The target was a DUF86 domain-containing protein from Pseudonocardiaceae, and the binder was an antibody Fv made of a heavy-chain (HC) and a light-chain (LC) variable domain, each numbered sequentially from its first residue.

Target sequence: MKRSTFDRLNDILDAAERARRICPPDPAGMAEDTIQLSLTKLVEIIGEAANHVDAEVRAAHPGIPWRKIVGMRNHTVHNYVEVDLYTVWAVVAEELPRLVPQIKAILETLPDQD

Starting binder, the first baseline: VH: EVQLQESGPSLVKPSQTLSLTCSVTGDSVSNGIWSWIRKFPGNKLEYMGYIFYDGSASYHPSLKSRISITRDTSKNQHYLQLSSVTTEDTATYYCANNDGIYWGEGTLVTVSA VL: DIVLTQSPATLSVTPGDSVSLSCRASQSISKELHWYQQKSHESPRLLIKYAFELQSGIPSRFSGSGSGTDFTLSINSVETEDFGMYFCQQDFTDLLTFGGGTKLEIK

The two are predicted to dock like this:
């Protein structure tokens, strides 16, 4: 059975909350290996989950930068050069706090959850 | 390493459909998110839309009734179609990757009677 | 749509001058503002991401600053290869937009 858009949106919320708890206050903290690896994986999880949100739901919420969020998968899974640690940090520190309430608002609009 | 190349007609008549191809080498079209951007005569850039890994597309609202972005994974290409063109659609059309690092060379399309 | 207003429209300078290009957003876009250069007969080239993050291969004479609604691209000691168009671009929402551009030309 396919995971629902409801499940994918909750996966985004869970990974985003985890990332916020460990995010360093500035990009210099990304030099620490454990932080770097943890945040990179969490950003990957968010991108993968966003990729599986129904296209209709994405189209209904253009205030969310779906292109950028889904593209986070490319920075961490299919990067052919090197991981851009500043980009990972900026996503977690600056984009995720704005994203979380938007995702919660979508969840409140979804129909019956099986 | 990734290379993009636009192709298609340089002249299109008003009311016709503009059709362009972006050929991708150095990566699979199904491994990325790919965008179409155009530059008007006066150096104004417009982000037209993009296509996701799963082949679904998103479009700028001002174009949504006239635009289609599709792909062919076996040819490693993605396509732009813009219907009911007018002279205001005269522009240089680019395809690009999601990060904005790799761009095609651009192709000028003139819409003229 | 988030409107990005670039000023000035044209800057005429002599090589060696230092310049600043402005980009103003119609609403706060945090630091989600990126800068491109486009020289004649070339495709756009990404210079700076997230207001100030200089991209690989871009000379250190380029720098960016700003947050919220007001952003600046600075070129310290302009070189002859720097002449061309400069565009700001935002991806704060899924409705991506570009500024109108600034033309940097030789005086």
């Amino acid at each position: 059975m396919k995971r629902s858009t409801f499940d994918r949106l909750n996966d985004i919320l869970d990974a985003a909350e985890r990332a916020r708890r460990i995010c360093p206050p500035d990009p210099a903290g990304m030099a620490e290996d454990t932080i770097q690896l943890s945040l990179t994986k969490l950003v990957e999880i968010i991108g993968e989950a966003a990729n599986h949100v129904d296209a209709e739901v994405r189209a209904a919420h253009p205030g969310i930068p779906w292109r950028k969020i889904v593209g986070m998968r490319n920075h961490t899974v299919h990067n052919y050069v090197e991981v851009d640690l500043y980009t990972v940090w900026a996503v977690v520190a600056e984009e995720l706090p704005r994203l979380v309430p938007q995702i919660k608002a979508i969840l409140e609009t979804l129909p019956d959850q099986d | 390493e990734v290379q993009l190349q636009e192709s298609g007609p340089s002249l299109v008549k008003p009311s016709q459909t503009l059709s362009l191809t972006c050929s991708v080498t150095g990566d699979s079209v199904s491994n990325g998110i790919w965008s179409w951007i155009r530059k008007f005569p006066g150096n104004k850039l417009e982000y037209m839309g993009y296509i996701f890994y799963d082949g679904s597309a998103s479009y700028h609202p001002s174009l949504k009734s006239r635009i289609s972005i599709t792909r062919d994974t076996s040819k490693n290409q993605h396509y732009l179609q813009l219907s009911s063109v007018t002279t205001e659609d005269t522009a240089t059309y680019y395809c690009a990757n999601n990060d904005g690092i790799y761009w095609g060379e651009g192709t000028l399309v003139t819409v003229s009677a | 749509d988030i409107v990005l207003t670039q000023s000035p429209a044209t800057l005429s300078v002599t090589p060696g001058d230092s310049v600043s290009l402005s980009c103003r957003a119609s609403q706060s876009i945090s630091k989600e503002l990126h800068w491109y250069q486009q020289k004649s007969h070339e495709s756009p080239r990404l210079l700076i991401k997230y207001a100030f993050e200089l991209q690989s291969g871009i000379p250190s004479r380029f720098s960016g600053s700003g947050s919220g609604t007001d952003f600046t691209l600075s070129i310290n000691s302009v070189e002859t290869e720097d002449f061309g168009m400069y565009f700001c671009q935002q991806d704060f929402t899924d409705l991506l937009t570009f500024g109108g551009g600034t033309k940097l030309e030789i005086k």

Every structure and every outcome described here was computed by a structure prediction model, and none has been tested by experiment.

The first mutant carried the substitutions HC I33F and HC N98Q. It scored below the baseline. In the baseline, I33 in CDR-H1 packed against target V70, while N98 in CDR-H3 hydrogen-bonded with target R67 through both its backbone and its side chain. In the mutant, F33 moved to target R67 and G71, and the Q98 side chain bonded to the backbone of G71 instead. HC F52 also lost its packing on target W66. The lost R67 bonds may explain the drop, but the two substitutions cannot be separated. The baseline was unchanged.

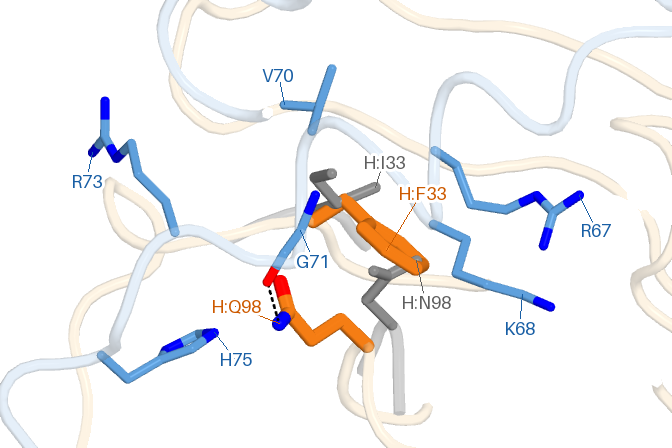
Close-up of HC N98Q and HC I33F, with the old side chains in gray, the new ones in orange and target residues, including R67, V70 and G71, in blue. Only one of the repeated predictions is pictured each time, with dashes for its possible hydrogen bonds; only those that persist from model to model count as bonds in the text.

The next mutant combined HC N31Q with LC D94F. It scored far below the baseline, which was kept. HC N31, in CDR-H1, had made only a marginal contact with target N74. LC D94, in CDR-L3, had been much busier: it bonded backbone to backbone with target P62, its side chain bonded to the backbone of W66 and R67, and it packed against P62, P65 and W66. The model could not place either new residue reliably. Phenylalanine cannot make the side-chain hydrogen bonds of aspartate, which probably hurt, although N31Q may have contributed.

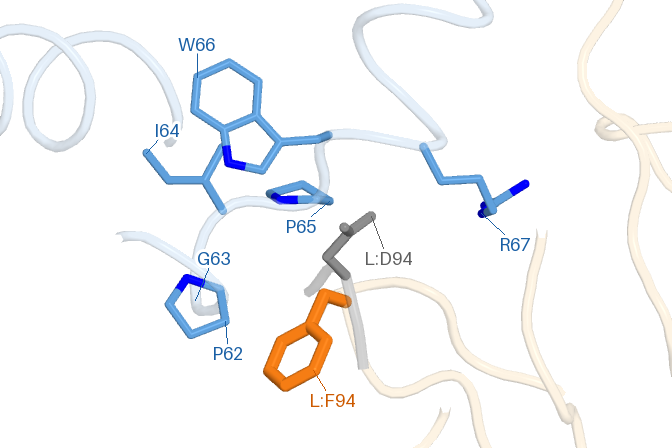
Close-up of LC D94F beside target residues P62, P65, W66 and R67.

LC E32L and LC T93P were tested together next. Predicted affinity decreased greatly, and the baseline stood. E32, in CDR-L1, had formed a salt bridge with target K68 while sitting close to the like-charged E95; T93, in CDR-L3, had packed on target G63. No reliable pose was predicted for the mutant, so its contacts could not be compared. Leucine has neither charge nor hydrogen-bonding groups to offer K68, a likely part of the loss, but the share due to T93P is unknown.

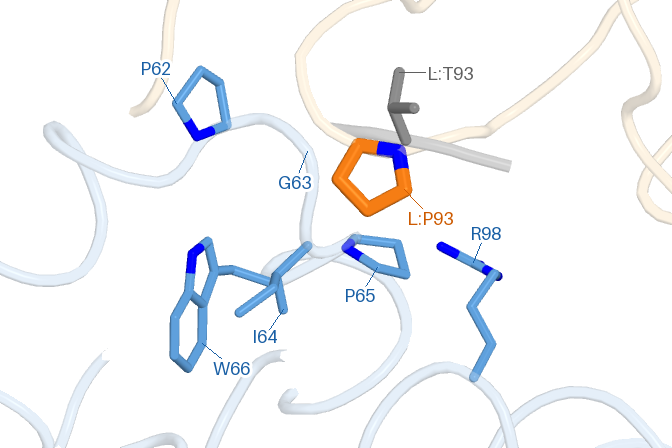
Close-up of LC T93P, laid onto the earlier design's pose, near target residues P62, G63 and R98.

The following mutant carried HC G32L and HC Y50K. It scored far below the baseline, which was retained. G32, in CDR-H1, had no steady contact with the target, whereas Y50, in CDR-H2, packed against target R67. The mutant's interface was not predicted with confidence. Lysine would bring a positive charge towards the positively charged R67 in place of an aromatic ring, which plausibly weakened this spot. G32L could also have contributed.

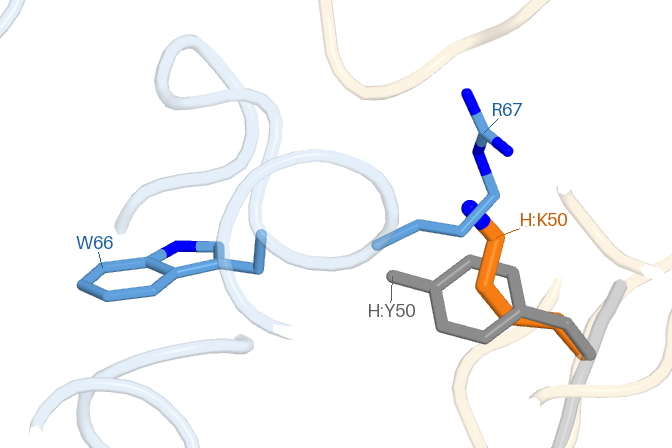
Close-up of HC Y50K, laid onto the earlier design's pose, with target residues W66 and R67.

HC Y50R was then paired with LC Y50W, two different residues that share a number. Predicted affinity decreased greatly, and the baseline did not move. HC Y50 had packed on target R67, and LC Y50, in CDR-L2, had packed on target T87. Neither replacement was placed with confidence. Arginine at HC 50 would again set like charges against each other at R67. For LC Y50W the contacts offered no clear explanation, and its separate effect could not be read.

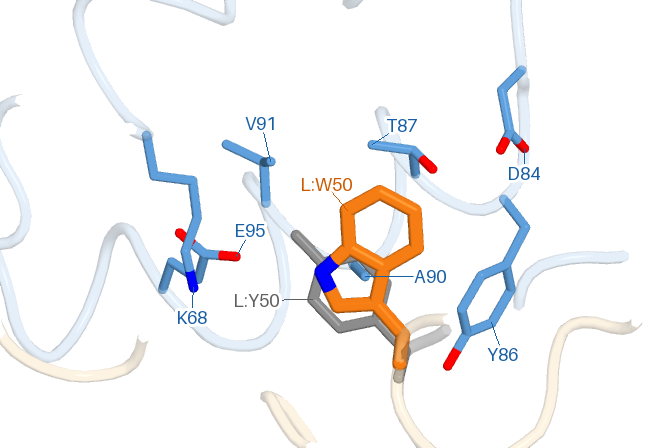
Close-up of LC Y50W, laid onto the earlier design's pose, near target residues Y86, T87 and A90.

The next pair of substitutions was HC F52L and LC F52E, both in second CDR loops. This mutant scored above the baseline and replaced it. HC F52 had packed on target R58, W66 and V70; the smaller L52 kept only the V70 contact. LC F52 had made no steady contact, but E52 hydrogen-bonded to target Y86. The new polar contact may account for the gain, since the heavy-chain change gave up packing. Still, the substitutions were never tested apart.

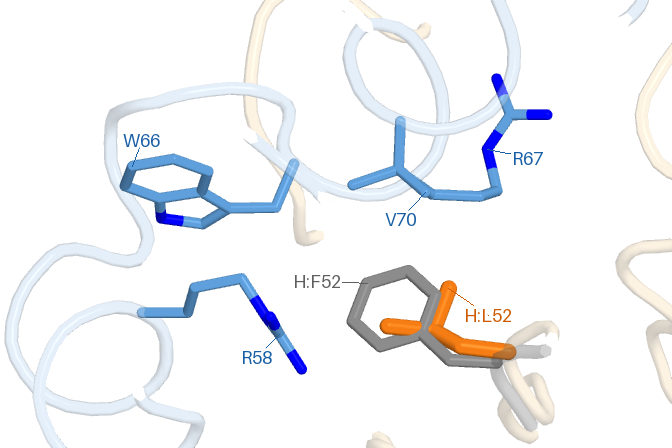
Close-up of HC F52L, with target residues R58, W66, R67 and V70.

On this new baseline, HC Y53N and LC D91Y were introduced. The mutant scored far below it and was not carried forward. HC Y53, in CDR-H2, had packed on target V70, R73 and N74 and hydrogen-bonded to N74; N53 kept only faint contact with that area. LC D91, in CDR-L3, had formed salt bridges with target R67 and K68 and a backbone hydrogen bond to K68, whereas Y91 merely packed on K68. Losing an aromatic ring on one side and a negative charge on the other fits the large drop, though not how it divides.

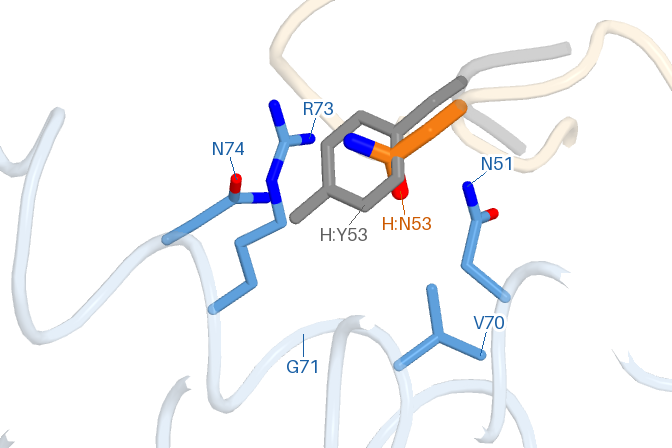
Close-up of HC Y53N, with target residues N51, V70, R73 and N74.

HC Y50R returned, this time alongside LC E53P. Predicted affinity again fell far below the baseline, which was kept. HC Y50 had packed on target R67; LC E53, in CDR-L2, had packed on target Y86 while lying close to the like-charged D84. The model had no confidence in where the mutant sat. Arginine facing R67 remains a reasonable suspect, now seen with two different partners, but proline is also a rigid residue that could have disturbed its loop.

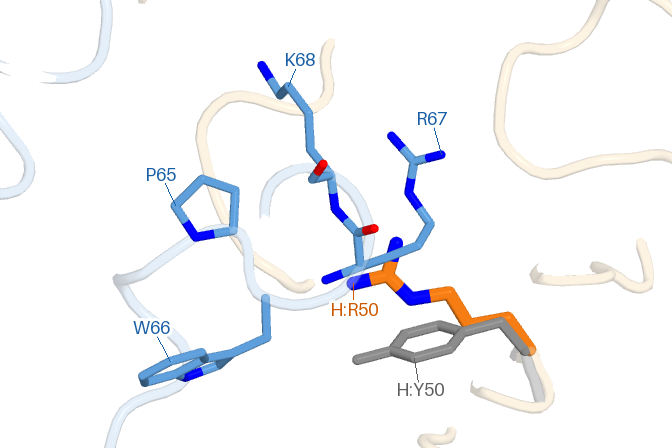
Close-up of HC Y50R, laid onto the earlier design's pose, with target residues W66, R67 and K68.

Two neighbours in CDR-L1 were substituted next, LC K31S and LC E32S. The mutant scored above the baseline and took its place. K31 had made only slight contact with target E94, while S31 hydrogen-bonded to it. E32 had formed salt bridges with target K68 and R98 but lay near the like-charged E95; S32 hydrogen-bonded to both K68 and E95. Relief of the repulsion at E95 may have outweighed the lost salt bridges, though the contribution of each serine is unresolved.

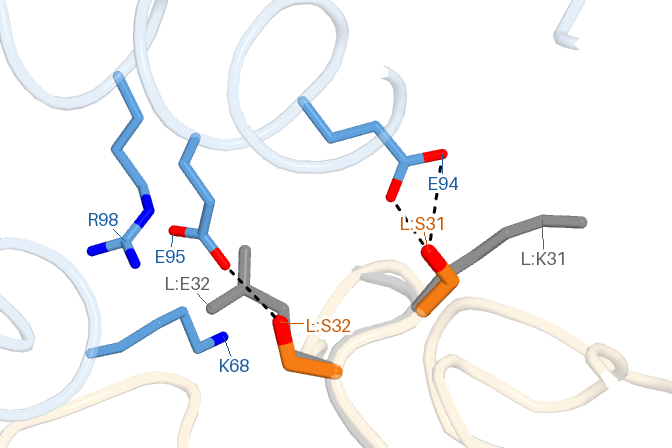
Close-up of LC E32S and LC K31S, with target residues K68, E94, E95 and R98.

LC Y50G and LC T93D followed. Predicted affinity decreased greatly against the new baseline, which was retained. Y50 had packed on target Y86, T87 and A90, and T93 on target G63. The mutant had no trustworthy pose, so the fate of these contacts is uncertain. Glycine has no side chain with which to replace the tyrosine's packing, a likely cost. The effect of T93D could not be separated from it.

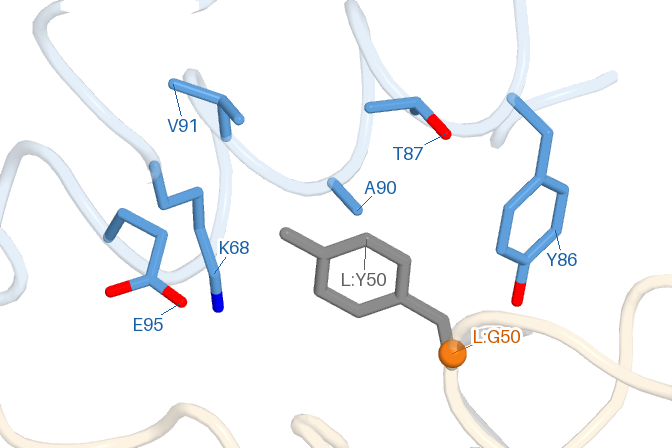
Close-up of LC Y50G, laid onto the earlier design's pose, with target residues Y86, T87 and A90.

The next mutant contained LC S30L and LC E53Q. It scored level with the baseline, which stayed in place. S30, in CDR-L1, had hydrogen-bonded to target E94; L30 packed on the same residue instead. At position 53, both glutamate and glutamine packed on target Y86. The neighbouring S31 also bonded to E94 in the baseline, which may be why losing one bond there mattered little.

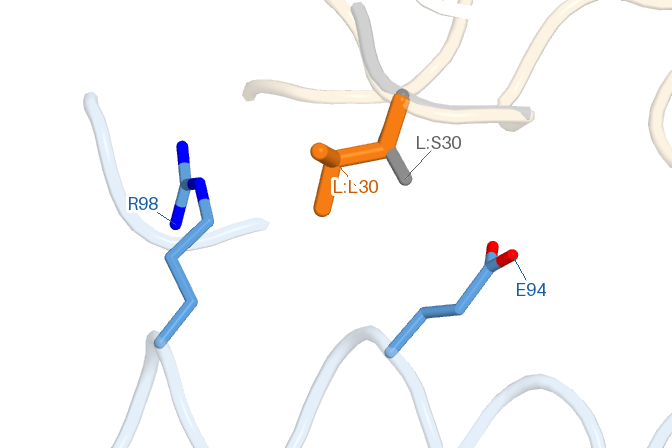
Close-up of LC S30L, with target residues E94 and R98.

HC Y53Q was combined with LC D91Q. The mutant scored far below the baseline and was set aside. In the baseline, Y53 packed on target N51, V70, R73 and N74, and its side chain hydrogen-bonded to the backbone of G71; LC D91 held its salt bridges to target R67 and K68. Neither glutamine was given a dependable position. Glutamine is neither aromatic nor charged, so it could replace neither the tyrosine's ring nor the aspartate's charge, which suits the result without dividing the blame.

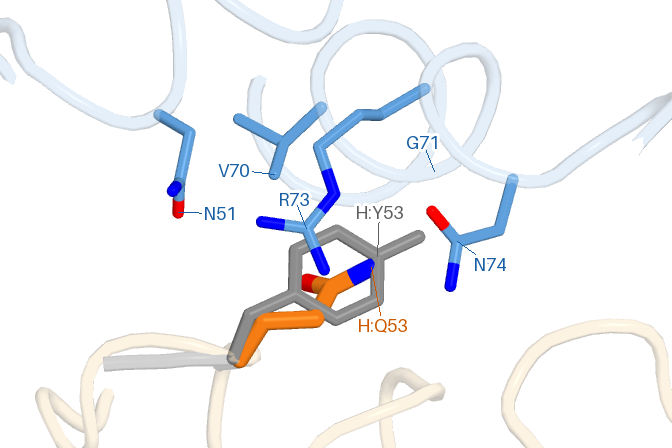
Close-up of HC Y53Q, laid onto the earlier design's pose, with target residues N51, V70, G71, R73 and N74.

HC N98Y and LC F92Q came next. Predicted affinity decreased greatly, and the baseline was unchanged. N98 had hydrogen-bonded to target R67 through backbone and side chain, and LC F92, in CDR-L3, had packed on target R98 and made a backbone hydrogen bond to it. The mutant was predicted in a different pose altogether: Y98 packed on target I22, and Q92 sat loosely near D14 and R18. The bulk of tyrosine may not have fitted beside R67, but either substitution could have driven the shift.

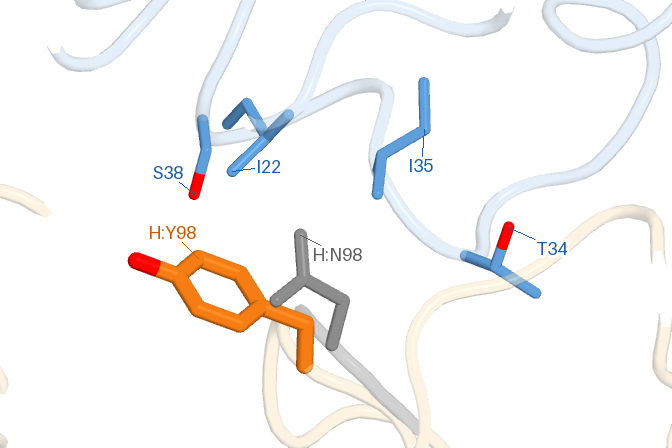
Close-up of HC N98Y, with the old binder laid onto the new pose, near target residues I22, T34, I35 and S38.

HC Y53I and LC F92K were then tried. The mutant scored far below the baseline, which was kept. The contacts at stake were the Y53 packing and hydrogen bond around target G71, and the F92 packing on target R98. No convincing placement was predicted for the new residues. Lysine would put a positive charge near the like-charged R98, and isoleucine lacks the tyrosine's hydroxyl and ring; either could have contributed.

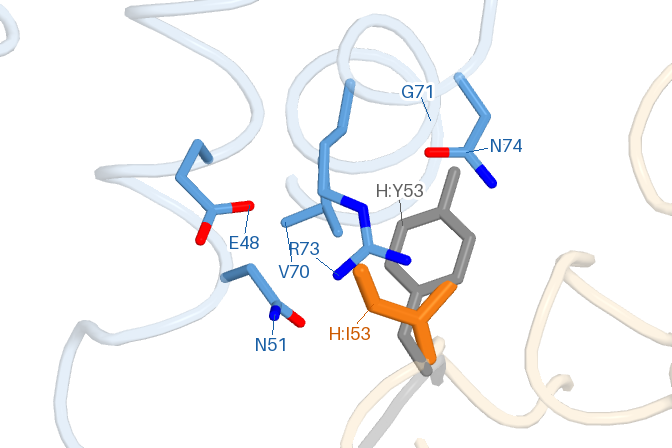
Close-up of HC Y53I, laid onto the earlier design's pose, with target residues N51, V70, G71, R73 and N74.

HC N98S was paired with LC E53Q. Predicted affinity was essentially unchanged, and the baseline was not replaced. S98 kept the backbone hydrogen bond to target R67 and the packing on it, but lost the side-chain bond. Q53 packed on target Y86, as E53 had. The retained backbone bond probably helped the small serine to be tolerated.

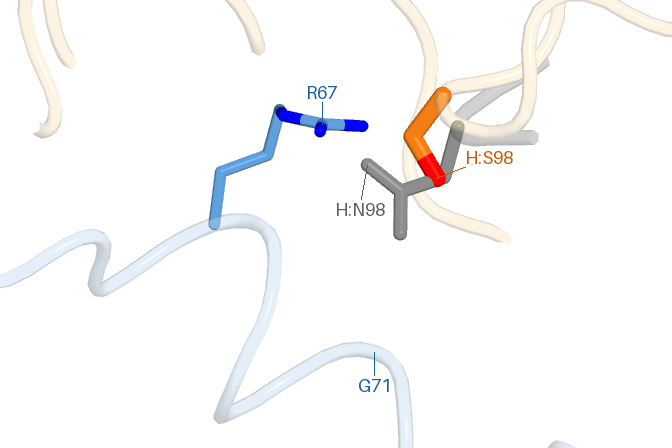
Close-up of HC N98S, with target residues R67 and G71.

The best design was therefore the baseline carrying HC F52L, LC F52E, LC K31S and LC E32S, which was predicted to bind far better than the starting binder.

Final binder: VH: EVQLQESGPSLVKPSQTLSLTCSVTGDSVSNGIWSWIRKFPGNKLEYMGYILYDGSASYHPSLKSRISITRDTSKNQHYLQLSSVTTEDTATYYCANNDGIYWGEGTLVTVSA VL: DIVLTQSPATLSVTPGDSVSLSCRASQSISSSLHWYQQKSHESPRLLIKYAEELQSGIPSRFSGSGSGTDFTLSINSVETEDFGMYFCQQDFTDLLTFGGGTKLEIK

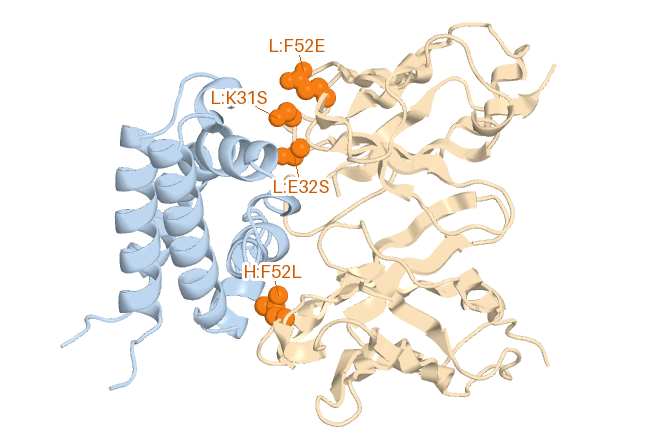
The whole final complex, with the target in pale blue, the binder in pale orange and the side chains that differ from the start as orange spheres.

Taken together, the predictions favored a binder that met this target's positively charged patch, R67, K68 and R98, with aromatic rings and well-placed negative charge. HC Y50 packed on R67, and every mutant with lysine or arginine there fell far behind. HC Y53 covered N51, V70, R73 and N74, and asparagine, glutamine and isoleucine all accompanied large losses. LC D91 supplied the charge for R67 and K68, and neither tyrosine nor glutamine stood in for it. LC D94 made hydrogen bonds around P62, W66 and R67 that phenylalanine could not. LC Y50 and F92 appeared to need their aromatic rings, against T87 and R98 respectively. All these losses came from paired substitutions, so each lesson is a likelihood, not a proof.

Near the acidic residues E94 and E95, small polar side chains were favored: serines at LC 31 and 32 accompanied a gain, whereas leucine at 32 appeared in a poor mutant. LC 52 seemed to suit a glutamate that could reach Y86. Some positions were more forgiving. HC 98 accepted serine, but the mutants with glutamine or tyrosine did worse, and LC 53 accepted glutamine, while proline appeared only in a failed pair. The predictions advise against adding positive charge opposite R67 or R98, giving up aromatic packing at HC 50 and 53, and putting proline or aspartate at LC 93, where both variants coincided with large losses.